The binder covered a groove between a β-strand and an α-helix of the small ubiquitin-related modifier, SUMO. This surface had a hydrophobic floor, a rim rich in lysine and arginine, and an exposed strand edge available for backbone pairing. The structures and binding effects described here all came from computation, not measurement.

Target sequence: MSEEKPKEGVKTENDHINLKVAGQDGSVVQFKIKRHTPLSKLMKAYCERQGLSMRQIRFRFDGQPISETDTPAQLEMEDEDTIDVFQQQTGGVRGGQLPLGCSP

Starting binder, 94 residues: PPRLRRVVVVRLRGEDGTISIVIIEIWDDELRIYVFTNRPFRIYREGDTYEIYVYRERGKLVIVIERHRGTYSVTIYIYYYDERGDYMVMILRQ

The binder's last strand paired with the target's backbone through Val89 and Ile91, while Met88, Met90 and Leu92 faced the groove. Binder Leu12, Gly14, Glu15 and Tyr80 met the target's helix. Each design was made from the best one so far, called the parent, and compared with it.

## Design 1: M90F/I91R

Binding to the target was examined for M90F/I91R, and the prediction was a large loss relative to the parent. Binder Met90 had rested against target Val29, Phe31 and Arg49, while Ile91 had paired with the backbone of Gln30 and touched Lys32. The variant could not be placed reliably on the target. A rigid ring in the groove or a positive charge near Lys32 might have been responsible.

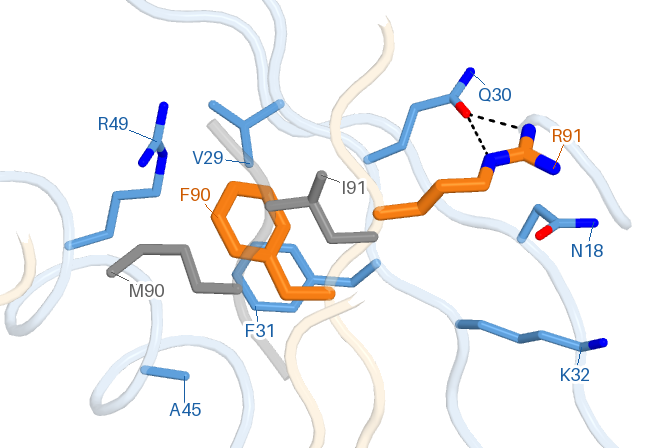
M90F/I91R near target Val29, Gln30, Phe31, Lys32 and Arg49, with old side chains gray, new ones orange and target residues blue. Throughout, dashed lines are the polar contacts of just the one model drawn; the text counts only contacts that most of the models share.

## Design 2: I91N

I91N was expected to weaken the complex greatly. Binder Asn91 kept the backbone hydrogen bond to target Gln30 but gave up isoleucine's packing against Gln30 and Lys32, and binder Arg93 lost its hydrogen bond to Gln30. New contacts, including some with the target's N-terminal tail, did not compensate. Backbone pairing alone was apparently insufficient without a nonpolar, strand-favoring side chain.

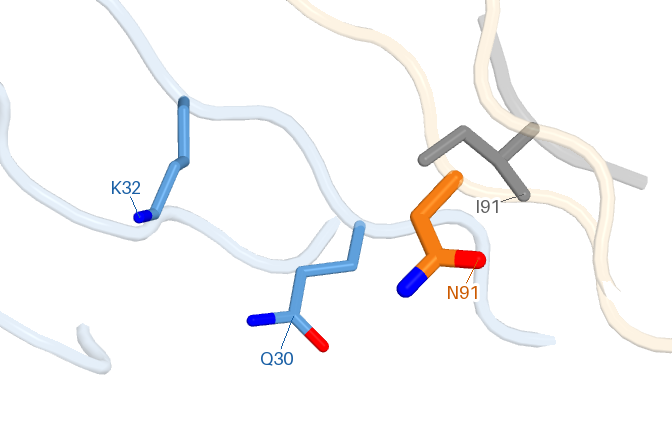
I91N beside target Gln30 and Lys32.

## Design 3: Y80Q/I91L

Y80Q/I91L left a much weaker predicted binder. Binder Tyr80 had lain against target Ala45 and Glu48 and hydrogen-bonded to the latter; glutamine only grazed Ala45. Leu91 held on to target Gln30 but not Lys32. The binder shifted, and its Leu12 and Gly14 lost their hold on the helix. With both sides of the groove disturbed, neither mutation could be blamed alone.

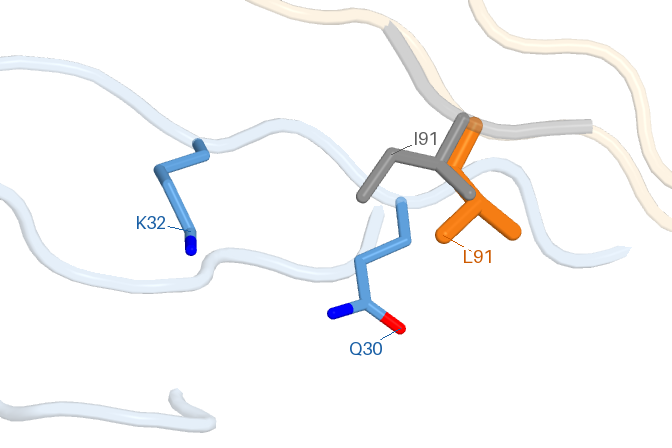
I91L beside target Gln30 and Lys32.

## Design 4: D86E

In a word, the prediction for D86E was neutral. Binder Glu86 formed the same salt bridge to target Lys34 that aspartate had made. A flexible lysine on the rim could presumably reach either carboxylate. The parent kept its aspartate.

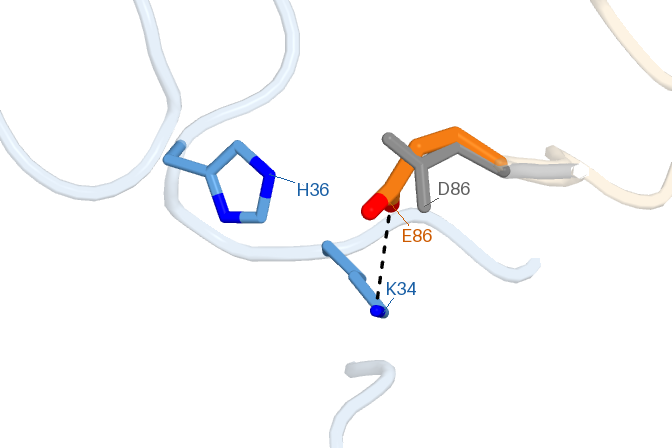
D86E near target Lys34 and His36, with the old binder superimposed on the new pose.

## Design 5: D86S

D86S was a probable impairment of binding. The salt bridge from binder Asp86 to target Lys34 disappeared, and the short, uncharged serine only brushed Lys34 and Lys41. Together with the glutamate result, this suggested that negative charge mattered more than length here, at least in this parent.

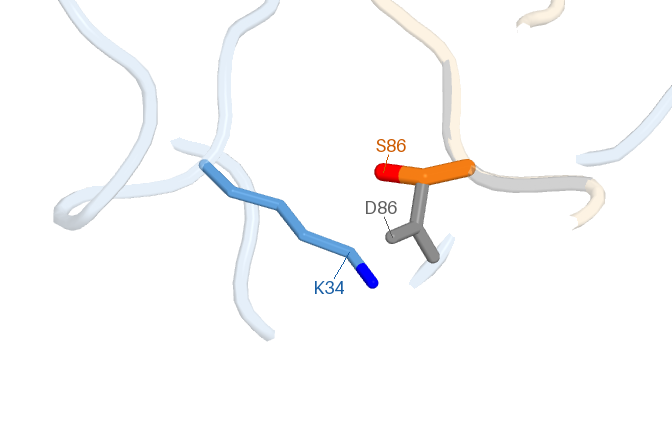
D86S near target Lys34, with the old binder overlaid on the new pose.

## Design 6: M88E

Introduced into the parent, M88E produced a large loss in predicted binding. Binder Met88 had occupied a pocket formed by target Phe31, Ile33, Lys41 and Leu42. Glutamate touched Ile33, Thr37 and Lys41 and made a salt bridge with that lysine, but abandoned Phe31 and Leu42. An ion pair at the rim was apparently a poor exchange for covering the hydrophobic floor.

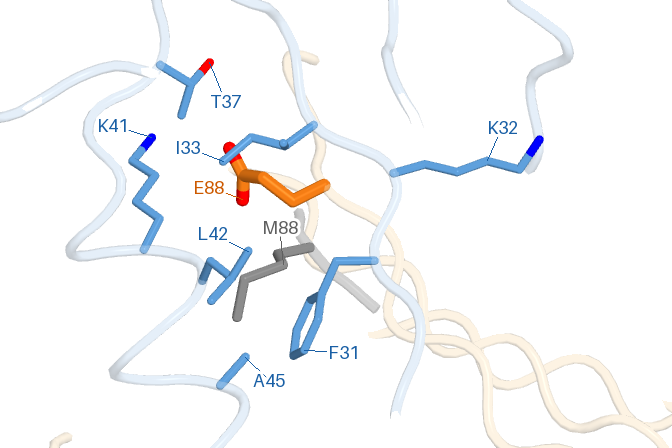
M88E among target Phe31, Ile33, Thr37, Lys41 and Leu42.

## Design 7: L12A/E15D/Y80A

For L12A/E15D/Y80A, computed binding fell below the parent's. Neither alanine kept a steady contact, whereas binder Leu12 had touched target Glu48 and Arg49, and Tyr80 had touched Ala45 and Glu48. Asp15 no longer made glutamate's salt bridge to target Lys44, and the hydrogen bond from binder Gly14 to Glu48 also went. The shorter side chains probably loosened the hold on the helix, though their separate contributions were unresolved.

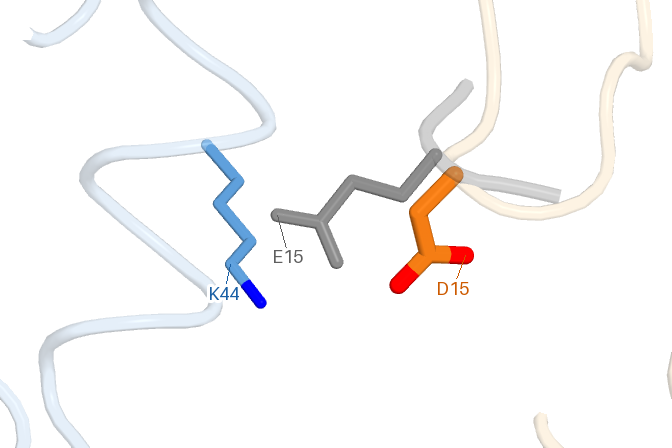
E15D near target Lys44, with the old binder superimposed on the new pose.

## Design 8: R93Q

R93Q was expected to leave the stability of the complex about unchanged. Binder Arg93 had hydrogen-bonded to target Gln30, and glutamine found no lasting partner. That bond, near the end of the chain and probably competing with water, seemed to contribute little. The mutation was not carried forward.

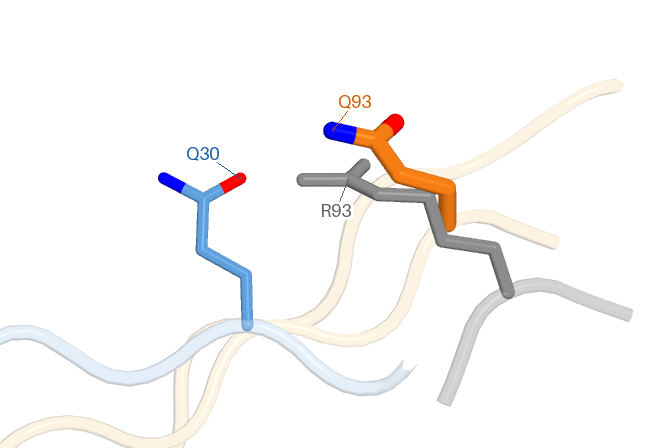
R93Q beside target Gln30.

## Design 9: M90K/I91W

M90K/I91W left the binder far weaker in the prediction. No reliable arrangement of the complex emerged, so new contacts could not be read. Lysine would have brought a positive charge to where binder Met90 met target Val29, Phe31 and Arg49, and tryptophan would have added considerable bulk over Gln30 and Lys32. Either could have upset the strand pairing.

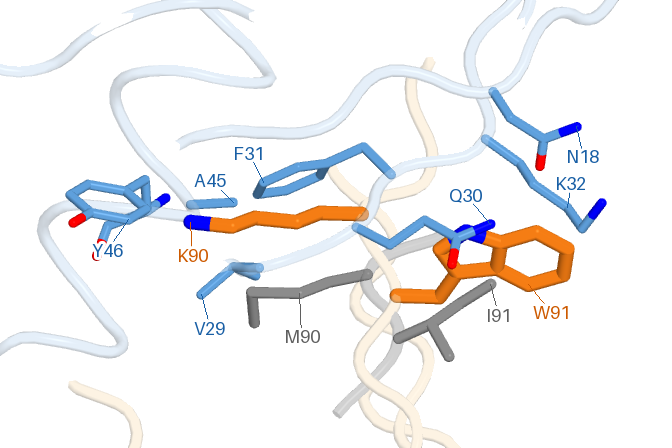
M90K/I91W near target Val29, Gln30, Phe31 and Lys32, with the variant overlaid on the earlier design's pose.

## Design 10: Y80R

The one-word summary of Y80R, as modelled, was worse. Binder Arg80 still touched target Ala45 and replaced tyrosine's hydrogen bond to Glu48 with a salt bridge. However, it no longer packed against Glu48, binder Leu12 and Gly14 lost that residue too, and Glu15 packed less against target Lys44. Despite some gains elsewhere, a flexible, charged chain seemed to support this patch less well than an aromatic ring.

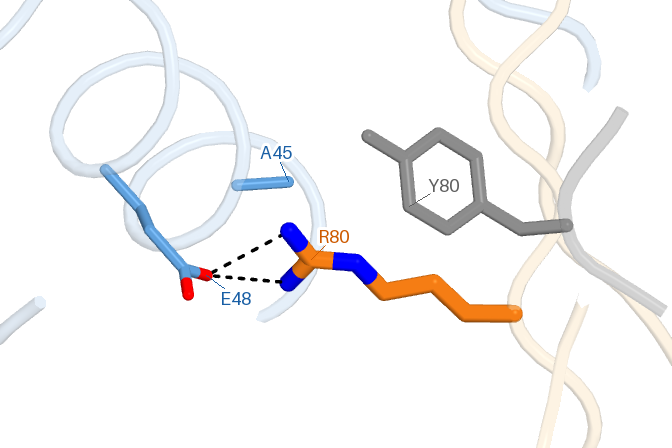
Y80R beside target Ala45 and Glu48, with the old binder superimposed on the new pose.

## Design 11: G14T/M88D

G14T/M88D was a probable, and severe, impairment of binding. The variant had no dependable position on the target. Aspartate at binder position 88 would have put a carboxylate into the pocket by target Phe31 and Leu42, echoing M88E. Threonine might also have strained the binder's backbone at Gly14, which had hydrogen-bonded to target Glu48, but that mutation was not isolated.

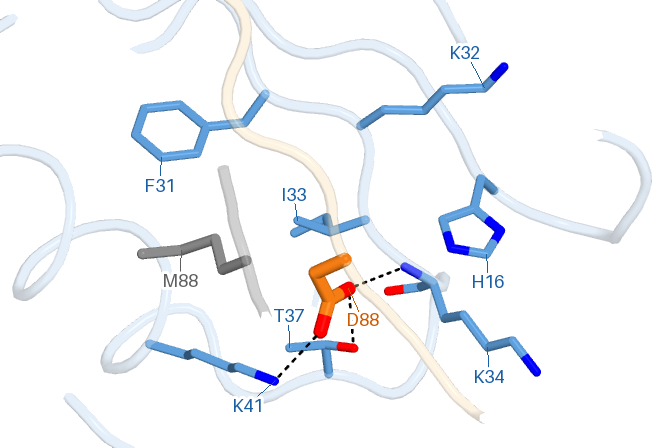
M88D near target Phe31, Ile33, Thr37 and Lys41.

## Design 12: R13N/L92Y

Introduced into the parent, R13N/L92Y produced a gain in predicted binding. Binder Tyr92 kept leucine's contacts with target Val29 and Arg49 and added a hydrogen bond to Arg49. Asn13, like the arginine before it, only skimmed target Glu48. Binder Leu12 lost contact with Arg49, and Arg93 its bond to target Gln30. The new hydrogen bond might have helped, as might removing a positive charge near a basic rim. This design became the parent.

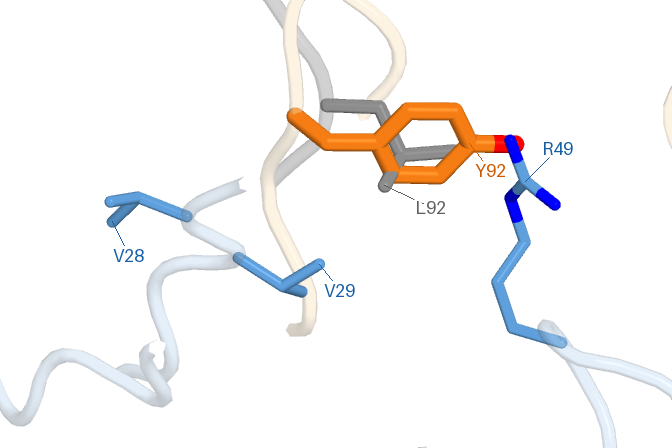
L92Y near target Val28, Val29 and Arg49.

## Design 13: L12M/Y81W/D86L

When L12M/Y81W/D86L was examined, computed binding was far below that of the new parent. Binder Leu12 had rested on target Glu48, Tyr81 had grazed Lys11, and Asp86 had paired with Lys34. Leucine could not make that salt bridge, but with no trustworthy model of the complex, the contacts could not explain the size of the loss.

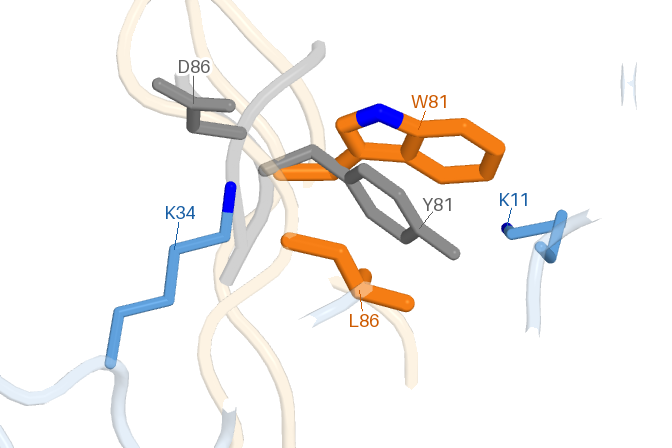
Y81W/D86L near target Lys11 and Lys34, with the variant overlaid on the earlier design's pose.

## Design 14: M90F

M90F by itself was expected to weaken the complex substantially. Binder Phe90 still touched target Val29, Phe31 and Arg49, but not Ala45, which methionine reached in this parent. Binder Glu15 lost its packing and salt bridge with target Lys44, and Tyr92 its packing on Arg49. Hydrophobicity was evidently not enough: the ring probably fitted the groove less well than a slender, flexible chain.

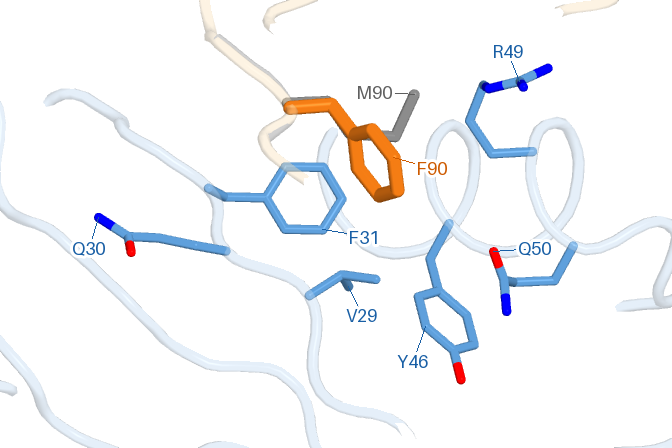
M90F among target Val29, Phe31, Tyr46 and Arg49, with the old binder superimposed on the new pose.

## Design 15: Y80F/V89I/Y92L

Y80F/V89I/Y92L left a stronger predicted binder. Binder Phe80 lay on target Ala45 just as tyrosine had in this parent, and Ile89 preserved valine's backbone pairing and packing with Lys32. Restoring Leu92 kept the contacts with target Val29 and Arg49 but removed the hydrogen bond, which thus appeared dispensable.

The gains in contact lay elsewhere. Binder Leu12 regained target Arg49, Asn13 formed a backbone-to-backbone hydrogen bond with Glu48, and binder Arg56 made a salt bridge to the same glutamate. The binder seemed better seated on the helix, although no single mutation could take the credit. This design became the parent, with Asn13 retained.

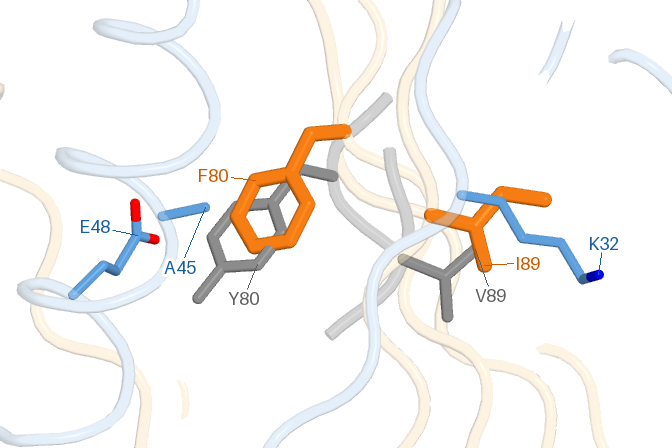
V89I/Y80F near target Lys32, Ala45 and Glu48.

## Design 16: M88V

If one word had to describe the prediction for M88V, it was better. Binder Val88 reached the same target residues as methionine: Phe31, Ile33, Lys41 and Leu42. Binder Arg11 gained a backbone hydrogen bond with target Arg49, Glu15 bonded to the backbone of target Met54, and Phe80 now touched Glu48. These gains came despite losing the contacts of binder Asp86 with Lys34 and of Leu92 with Val29. Unlike the acidic substitutions, valine kept the pocket nonpolar, and its compact, β-branched shape may have steadied the strand. The mutation was kept.

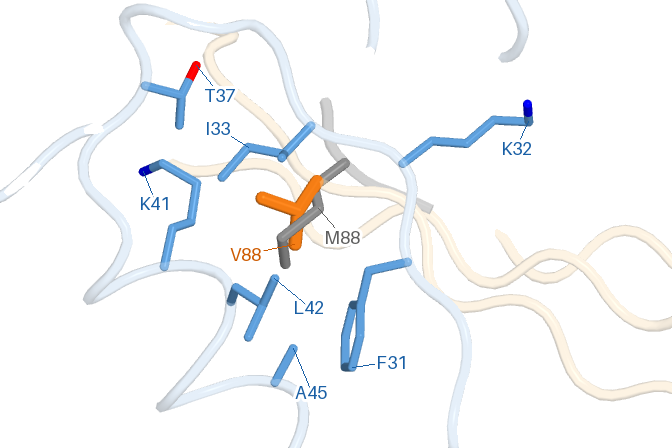
M88V among target Phe31, Ile33, Lys41 and Leu42.

## What the target wanted

The best design overall was design 16, which differed from the start by R13N/Y80F/M88V/V89I. Its predicted binding was far better, and its interface was modelled with confidence.

Final binder: PPRLRRVVVVRLNGEDGTISIVIIEIWDDELRIYVFTNRPFRIYREGDTYEIYVYRERGKLVIVIERHRGTYSVTIYIYFYDERGDYVIMILRQ

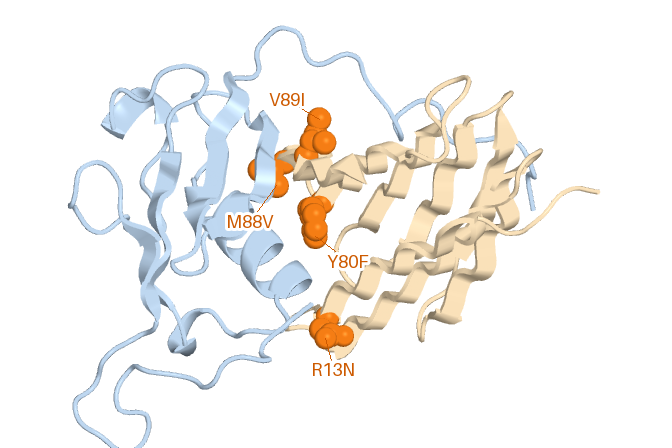
The final complex, with the target pale blue, the binder pale orange and the side chains that differ from the start as orange spheres.

The predictions favored a binder strand paired with target Gln30 and Lys32 and carrying well-fitted hydrophobic side chains. Binder position 88 did best with valine in the pocket by target Phe31, Ile33 and Leu42, and position 90 with methionine between strand and helix. The pairing positions suited β-branched residues, valine or isoleucine at 89 and isoleucine at 91. Position 92 accepted leucine or tyrosine against target Arg49.

Along the target's helix, the favored designs had an aromatic ring at binder position 80 over Ala45, with Leu12 and the neighboring backbone engaging Glu48 and Arg49. Charge belonged at the margins, where the final binder paired Arg56 with target Glu48, Asp82 with Lys41, and Glu46 and Glu51 with Lys5. An acid at binder position 86 helped early on, although its salt bridge was absent at the end, and the side chain at 93 mattered little.

The predictions argued against an acid at binder position 88, phenylalanine at 90, asparagine at 91, arginine at 80, and trimming the helix-facing side chains together. A new salt bridge did not make up for lost packing in or beside the groove.